Fitting a minibinder to a GyrI-like domain

A surface that mixes hydrophobic side chains with lysines and arginines poses a double problem: a binder must cover the nonpolar groups while leaving the charges paired or in water. The target here, a GyrI-like small molecule binding domain-containing protein, offers such a surface. All structures and outcomes below are computed predictions, not laboratory measurements.

Target sequence: MAFDYKKEYKDLYQPKRMPAIVTVPAMRFVAVDGVGDPNEEGGDYAKAMQLLYGISFTIKMNKKSNNPDEHIDGYFDYTVPPLEGLWSMEKGVPGVDYTRKTDFYWTSMIRLPEFVTDEVFAWAKASFASKHPEVDINRAYLFDFDEGVVAQVMHKGPYDDEPATVTILDGYARSQGYGLDFSDARRHHEIYLSDPRRAKPENLKTIIRHPVVKVG

Starting binder, 68 residues: NETFEKILEKLLSYFGNSWDTSVIKFLAKDFKEDYKNGKVTLKDFIEEMTENSFGFFDDEVKELKKLI

A model of the two together, with the target as the first chain:
């Protein structure tokens, strides 16, 4: 049975509908950066998804390799974790402005197991690129992210309803003695627990995390 | 072969015409090659495509497995 991060770390991936302050441990991701509206048909976001999932499945499917040169120390079978995104506006603007989607800066990412070293990641990129010479493999990078203390909440419903959820989340953080701590490295964070290509908008589930720091 | 293509066709049918399936098709190319080379089975293809963040329902997985 494959290891499932969502089942093993429920406090990180199955938050309740009520907001909470949590400390997110350092994690490793495959990541791709971009700018613009993620909803553009055939746009840059779609190309990023090919890279993220292509590399992620290349690593996961190493379990089927019979090439001893491809051996990965500490390998274990796992379920590919949910897609995540870090979102921001131009420098100096805290959080995101839902009315300015074409101005979004994003990092799209998928968590990787700790056995994915720099060497394993380099192998995965080379292996994937050799099968798909048309992709811009250099866009994908290994991202170590120590998110730290955040306020988090489950958002159920359409993405356009997120502003109401964010108001509740940020208000909760303040009520607990925390201030928002947005910076270049500490951004609006979403974890997508449902696939918008399949789920009805009212059934979408998205974890929202905002960076916070104790004040006062 | 024909069974792999029937599974892929059925799998894609769950997304409807208005959904972008390019990632699914992209991954399926790699699985098809691995299937031809004997590295993965049809059962592997179904399980990997349905267990990794694409939101398949249990009854859809059962339907796919009936094809093998």
């Amino acid at each position: 049975m494959a290891f499932d991060y969502k089942k093993e770390y429920k406090d990180l991936y199955q938050p309740k509908r009520m907001p909470a302050i949590v400390t997110v441990p350092a994690m490793r991701f495959v990541a791709v950066d971009g700018v613009g509206d993620p909803n553009e048909e055939g746009g840059d976001y779609a190309k990023a998804m090919q890279l993220l999932y292509g590399i992620s499945f290349t690593i996961k499917m190493n379990k089927k390799s019979n090439n001893p040169d491809e051996h990965i120390d500490g390998y274990f079978d796992y379920t590919v974790p949910p897609l995540e995104g870090l979102w921001s506006m131009e420098k100096g603007v805290p959080g995101v402005d839902y009315t300015r989607k074409t101005d979004f800066y994003w990092t799209s990412m998928i968590r990787l197991p700790e056995f994915v070293t720099d060497e394993v990641f380099a192998w995965a990129k080379a292996s994937f690129a050799s099968k798909h010479p048309e992709v811009d493999i250099n866009r994908a990078y290994l991202f170590d992210f120590d998110e730290g203390v955040v306020a988090q909440v489950m958002h159920k419903g359409p993405y356009d309803d997120e502003p109401a959820t964010v108001t509740i989340l940020d208000g909760y953080a303040r009520s607990q003695g925390y201030g928002l701590d947005f910076s270049d490295a500490r951004r609006h964070h979403e974890i997508y627990l449902s696939d918008p290509r399949r789920a009805k908008p009212e059934n979408l589930k998205t974890i929202i995390r905002h960076p916070v720091v104790k004040v006062g | 072969n024909e069974t792999f293509e029937k599974i892929l066709e059925k799998l894609l049918s769950y997304f409807g015409n208005s959904w972008d399936t390019s990632v699914i098709k992209f991954l399926a190319k790699d699985f098809k090659e691995d299937y031809k080379n004997g590295k993965v089975t049809l059962k592997d293809f179904i399980e990997e495509m349905t267990e990794n963040s694409f939101g398949f329902f249990d009854d859809e997985v059962k339907e796919l497995k009936k094809l093998i």

The binder's second helix lays Val23, Phe26, Leu27 and Phe31 across a target face that includes Gln50, Tyr53, Phe57 and Met61. Acidic residues in its third helix pair with target lysines, and the following loop reaches target Val80 and Arg198. Each variant is made from, and compared with, the best design so far, called the reference.

Together, F31Y and G55E are predicted to weaken binding. In the binder's second helix, Tyr31 rests on target Phe57 and Met61 as phenylalanine did, and in the loop Glu55 keeps glycine's backbone hydrogen bond to target Arg198. Binder Trp19, however, loses target Arg197. The hydroxyl may suit its nonpolar neighbors poorly, or the loop may need glycine's flexibility. The starting design remains the reference.

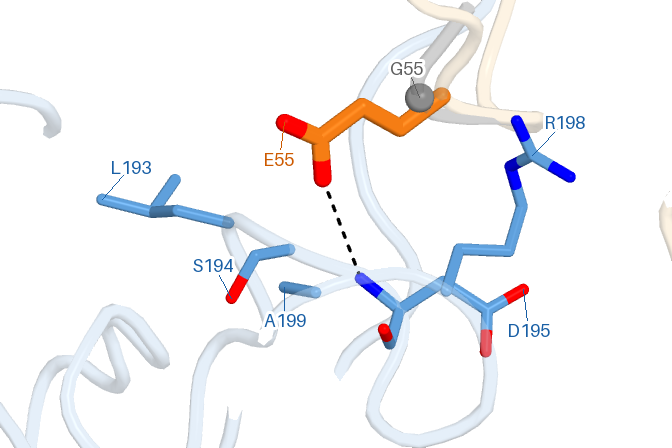
G55E near target Asp195 and Arg198, with the old side chain gray, the new one orange and target residues blue. Throughout, dashed lines are the polar contacts of just the one model drawn; the text follows the consensus of the predictions, so the two can differ.

Introducing F15Q and F31L is expected to lower binding. Binder loop residue Phe15 lay against target Arg198, which glutamine only grazes, and Leu31 keeps target Met61 but no longer reaches Phe57. Each substitution gives up an aromatic contact, so either could be responsible, and neither is kept.

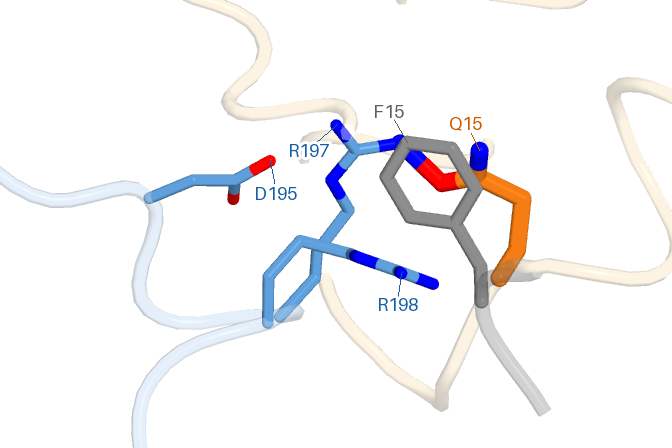
F15Q beside target Asp195, Arg197 and Arg198.

What T3I, Y14F and S53N do to predicted binding is strengthen it. In the binder's first helix, position 3 makes no steady contact either way, and position 14 keeps its backbone hydrogen bond to target Arg198. In the loop, Ser53 bonded to the backbone of target Val80 and Pro81. Asn53 keeps the Val80 bond, adds one to target Lys6 and rests on Pro82. The amide's longer reach plausibly explains the gain, though it is not tested alone. All three substitutions enter the reference.

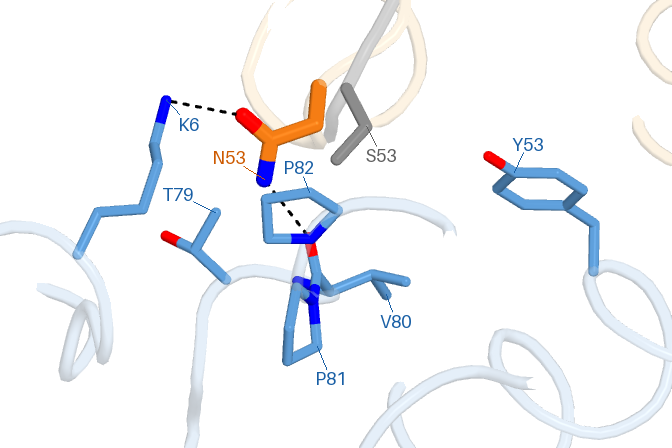
S53N among target Lys6, Val80, Pro81 and Pro82.

For F26V with E48K, the computed binding outlook is strongly negative. Glu48, in the binder's third helix, formed salt bridges with target Lys60 and Lys63. Lysine puts a positive charge beside both, and a new bridge to target Asp77 apparently does not compensate. In the second helix, Val26 trades target Glu134 and Val135 for Phe128, so repulsion may be only part of the cause. The reference stands.

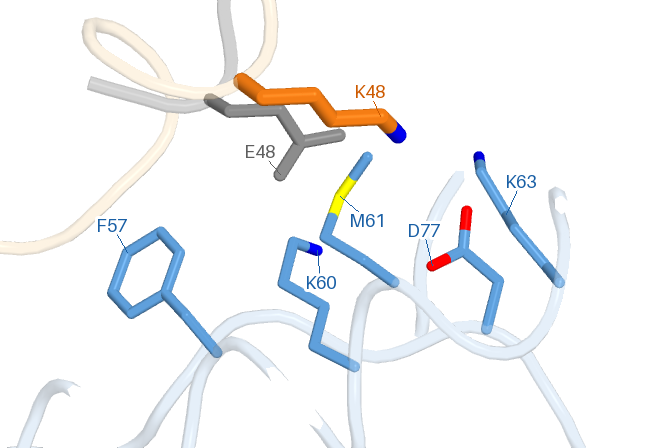
E48K near target Lys60, Lys63 and Asp77.

D30N and F56M are predicted to weaken binding greatly. In the binder's second helix, Asn30 keeps aspartate's hydrogen bond to target His132 and adds contact with Lys131, while loop position 56 only brushes target Arg198 before and after. These contacts do not explain the loss, and the variant is dropped.

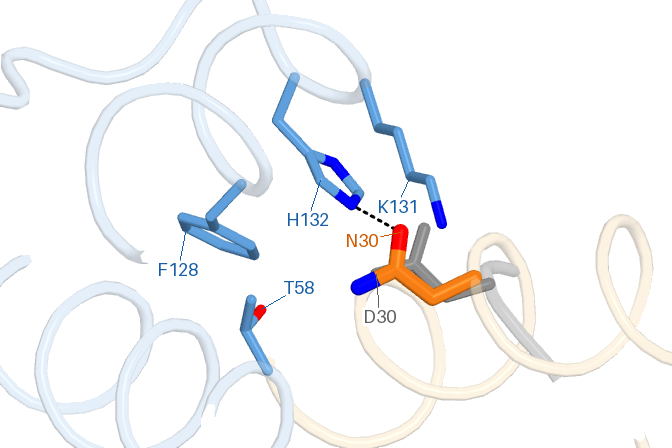
D30N beside target Phe128, Lys131 and His132.

Introducing D44Q and F54L is expected to raise binding. Gln44, in the binder's third helix, gives up a salt bridge to target Lys64, while loop residue Leu54 covers target Tyr53 and Phe57 as phenylalanine did. Elsewhere, binder Asn53 gains contact with target Pro81, and binder Asp20 gains a backbone hydrogen bond to target Arg197. The smaller leucine may let the loop settle better, although the two effects cannot be separated. Both substitutions are carried forward.

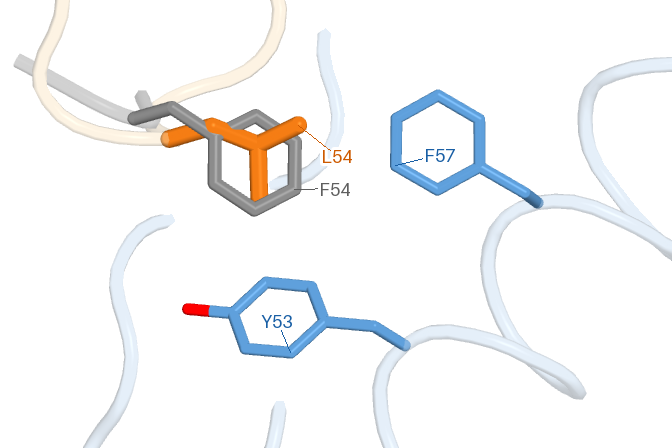
F54L against target Tyr53 and Phe57.

The modelled effect of F15R and F26I is to strengthen binding. Binder Phe15 lay against target Arg197 and Arg198. Arginine stays on Arg198, despite their like charges, and adds a salt bridge to target Asp195. Binder Ile26 retains target Gln50, Phe128 and His132 while releasing Glu134 and Val135, and nearby binder Lys29 gains a hydrogen bond to the backbone of target Lys131. The new charge pair, the more compact packing or both may help. This variant becomes the reference.

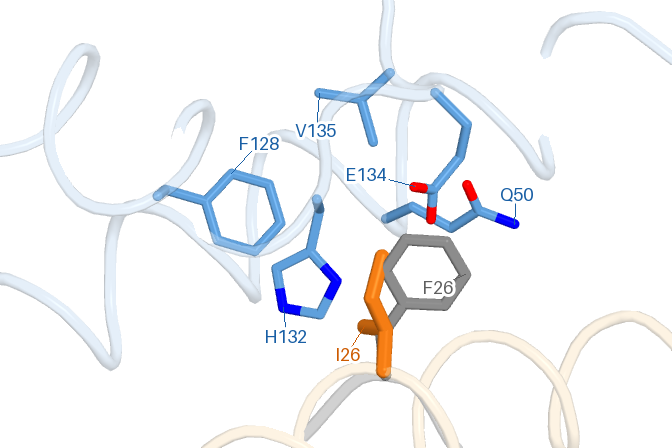
F26I among target Gln50, Phe128, His132, Glu134 and Val135.

With K10Q, L11R and L54F, the predicted outlook for binding is much poorer. Binder Lys10 and Leu11, in the first helix, had no steady target contact, whereas Leu54 lay on target Tyr53 and Phe57. The variant cannot be placed reliably on the target, so its contacts offer no explanation, and it is set aside.

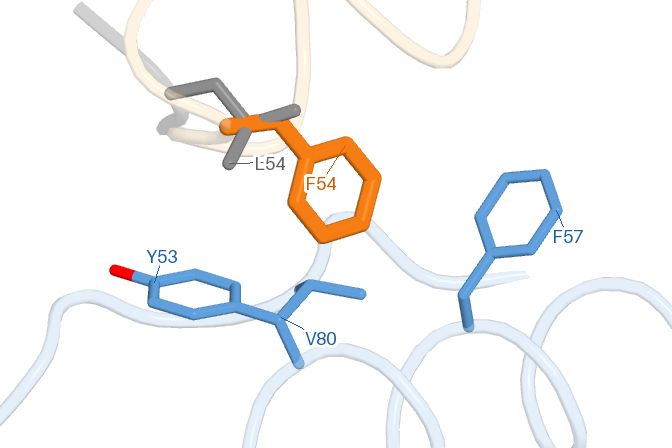
L54F near target Tyr53, Phe57 and Val80.

K10Q and L11R alone are predicted to weaken binding sharply, so this pair does harm even with Leu54 intact. Neither position steadily touches the target before or after, yet binder Phe14 loses its bond to target Arg198, and binder Arg15 its bridge to target Asp195. Leu11 may help hold the first helix in place, a role that a charged side chain would fill badly. The reference is unchanged.

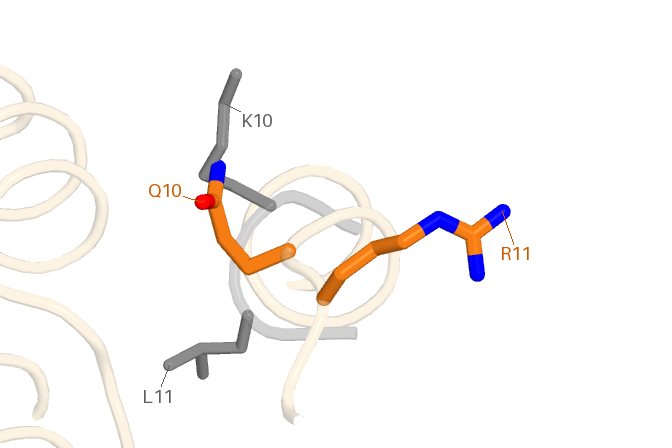
K10Q and L11R, with the old binder laid onto the new pose and no target residue close enough to draw.

Introducing L27Q and E48Q is expected to lower binding greatly. Leu27, in the binder's second helix, covered target Tyr53 and Phe57, and binder Glu48 paired with target Lys60 and Lys63. No dependable arrangement emerges for the variant. Glutamine is presumably too polar for the first role and lacks the charge for the second. Neither substitution is kept.

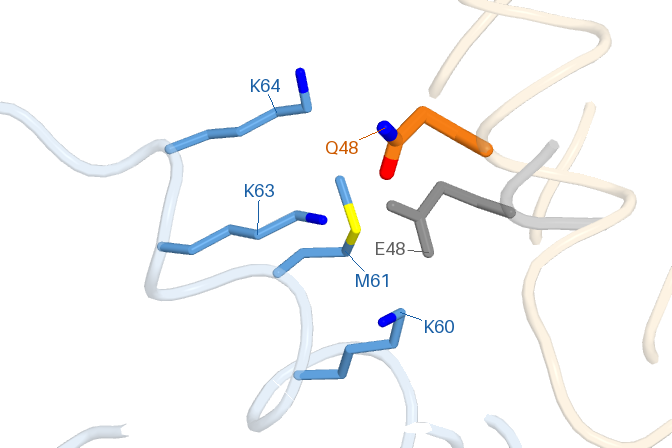
E48Q beside target Lys60, Met61, Lys63 and Lys64.

What W19H and I26M do to predicted binding is leave it about as it is. In the binder's second helix, Trp19 touched target Ala46 and Arg197, while histidine finds no steady partner. Met26 meets the same target residues as isoleucine: Gln50, Phe128 and His132. Both positions seem tolerant, unless opposing effects cancel, and the reference is retained.

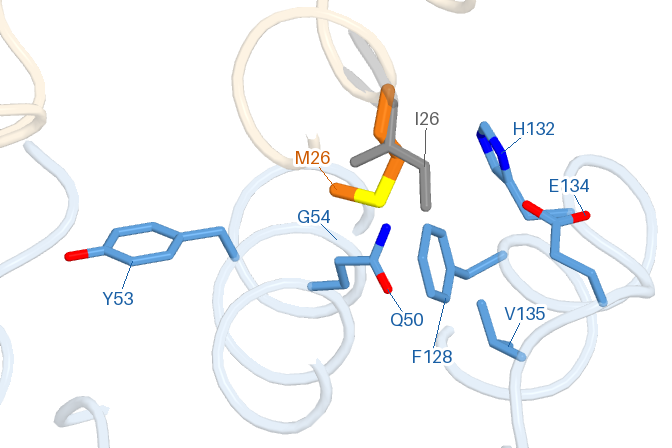
I26M among target Gln50, Phe128 and His132.

For L27F, N52S and L54F, the computed outlook is strongly unfavorable. Binder Phe27 keeps target Phe57 but leaves Tyr53 for Thr58 and Met61. In the binder's loop, Ser52 loses asparagine's hydrogen bond to the backbone of target Val80. The binder shifts, and its positions 23 and 54 also lose target Tyr53. Bulkier rings and a shorter loop anchor may together displace it, and the variant is discarded.

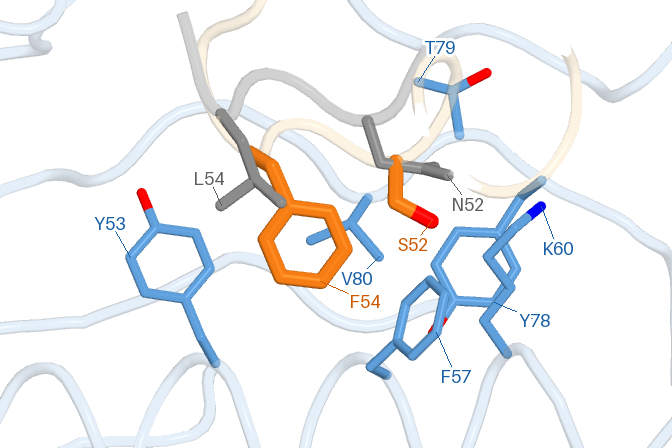
N52S and L54F near target Tyr53, Phe57, Lys60 and Val80.

K10Q, L11R and E60D are predicted to weaken binding severely. Glu60, in the binder's fourth helix, bridged to target Arg198, which the shorter aspartate fails to reach. Binder positions 10 and 11 still make no steady contact, and the bonds from Phe14 and Arg15 to the target again disappear. Because K10Q and L11R already do great harm, the cost of E60D is unknown. The reference stays.

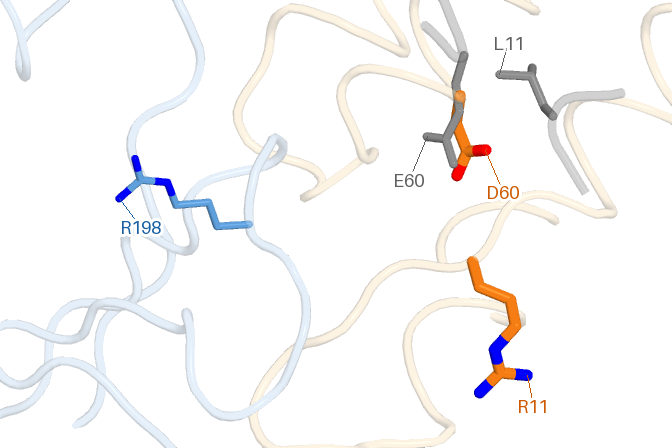
E60D and L11R with target Arg198.

Introducing K29R and E48G is expected to lower binding steeply. In the binder's second helix, Arg29 exchanges lysine's bond to the backbone of target Lys131 for a hydrogen bond to His132 and a salt bridge to Glu134. Binder Gly48 loses the bridges to target Lys60 and Lys63 and the contact with Met61. Since glycine also tends to destabilize helices, E48G is the likelier cause. Neither is carried forward.

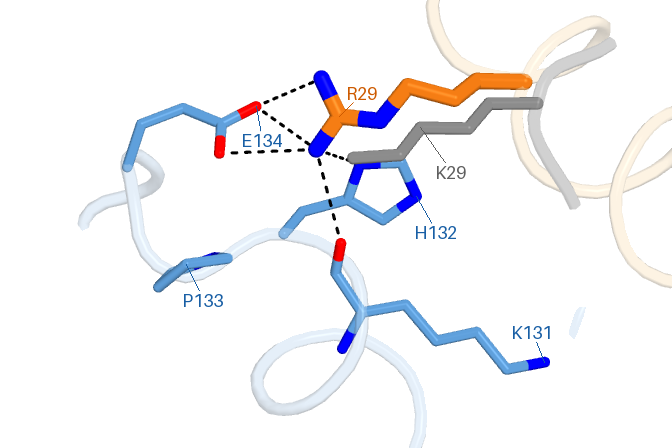
K29R beside target Lys131, His132 and Glu134.

With L11R, M49L and N52S, the modelled binding outlook is far worse. Binder position 11 and third-helix position 49 have no steady target contact before or after. Binder Ser52 keeps target Phe57 but loses Lys60 and Val80, including the backbone bond. Binder Phe14 and Arg15 lose their bonds to the target, this time without K10Q, which points toward L11R without isolating it. The reference holds.

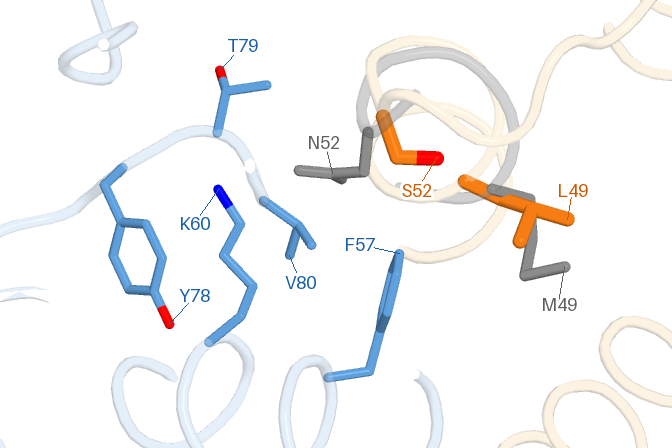
N52S and M49L with target Phe57, Lys60 and Val80.

The best design overall carries T3I, Y14F, F15R, F26I, D44Q, S53N and F54L. It is predicted to bind far better than the start, with a confidently modelled interface.

Final binder: NEIFEKILEKLLSFRGNSWDTSVIKILAKDFKEDYKNGKVTLKQFIEEMTENNLGFFDDEVKELKKLI

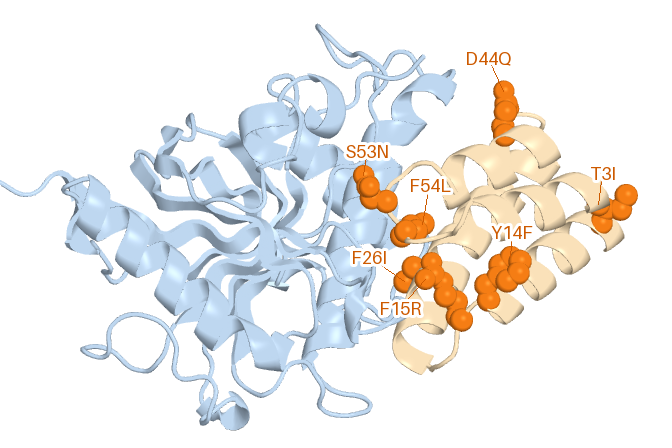
The final complex, with the target pale blue, the binder pale orange and side chains that differ from the start as orange spheres.

Against this target, the predictions favor a hydrophobic center, with binder Val23, Leu27, Phe31 and Leu54 covering target Tyr53, Phe57 and Met61, and isoleucine or methionine at binder position 26. Around it they favor matched polar groups: binder Glu48 at target Lys60 and Lys63, binder Asn52 and Asn53 along the target backbone at Val80, and binder Asp30 beside target His132. Binder Arg15 and Glu60 pair with target Asp195 and Arg198, respectively.

The predictions disfavor variants that remove the acid at binder position 48, shorten Asn52, replace Phe31, make Leu27 polar or bulkier, or put a charge at Leu11, even though it lies outside the interface. Because these substitutions come in combinations, each preference remains an inference.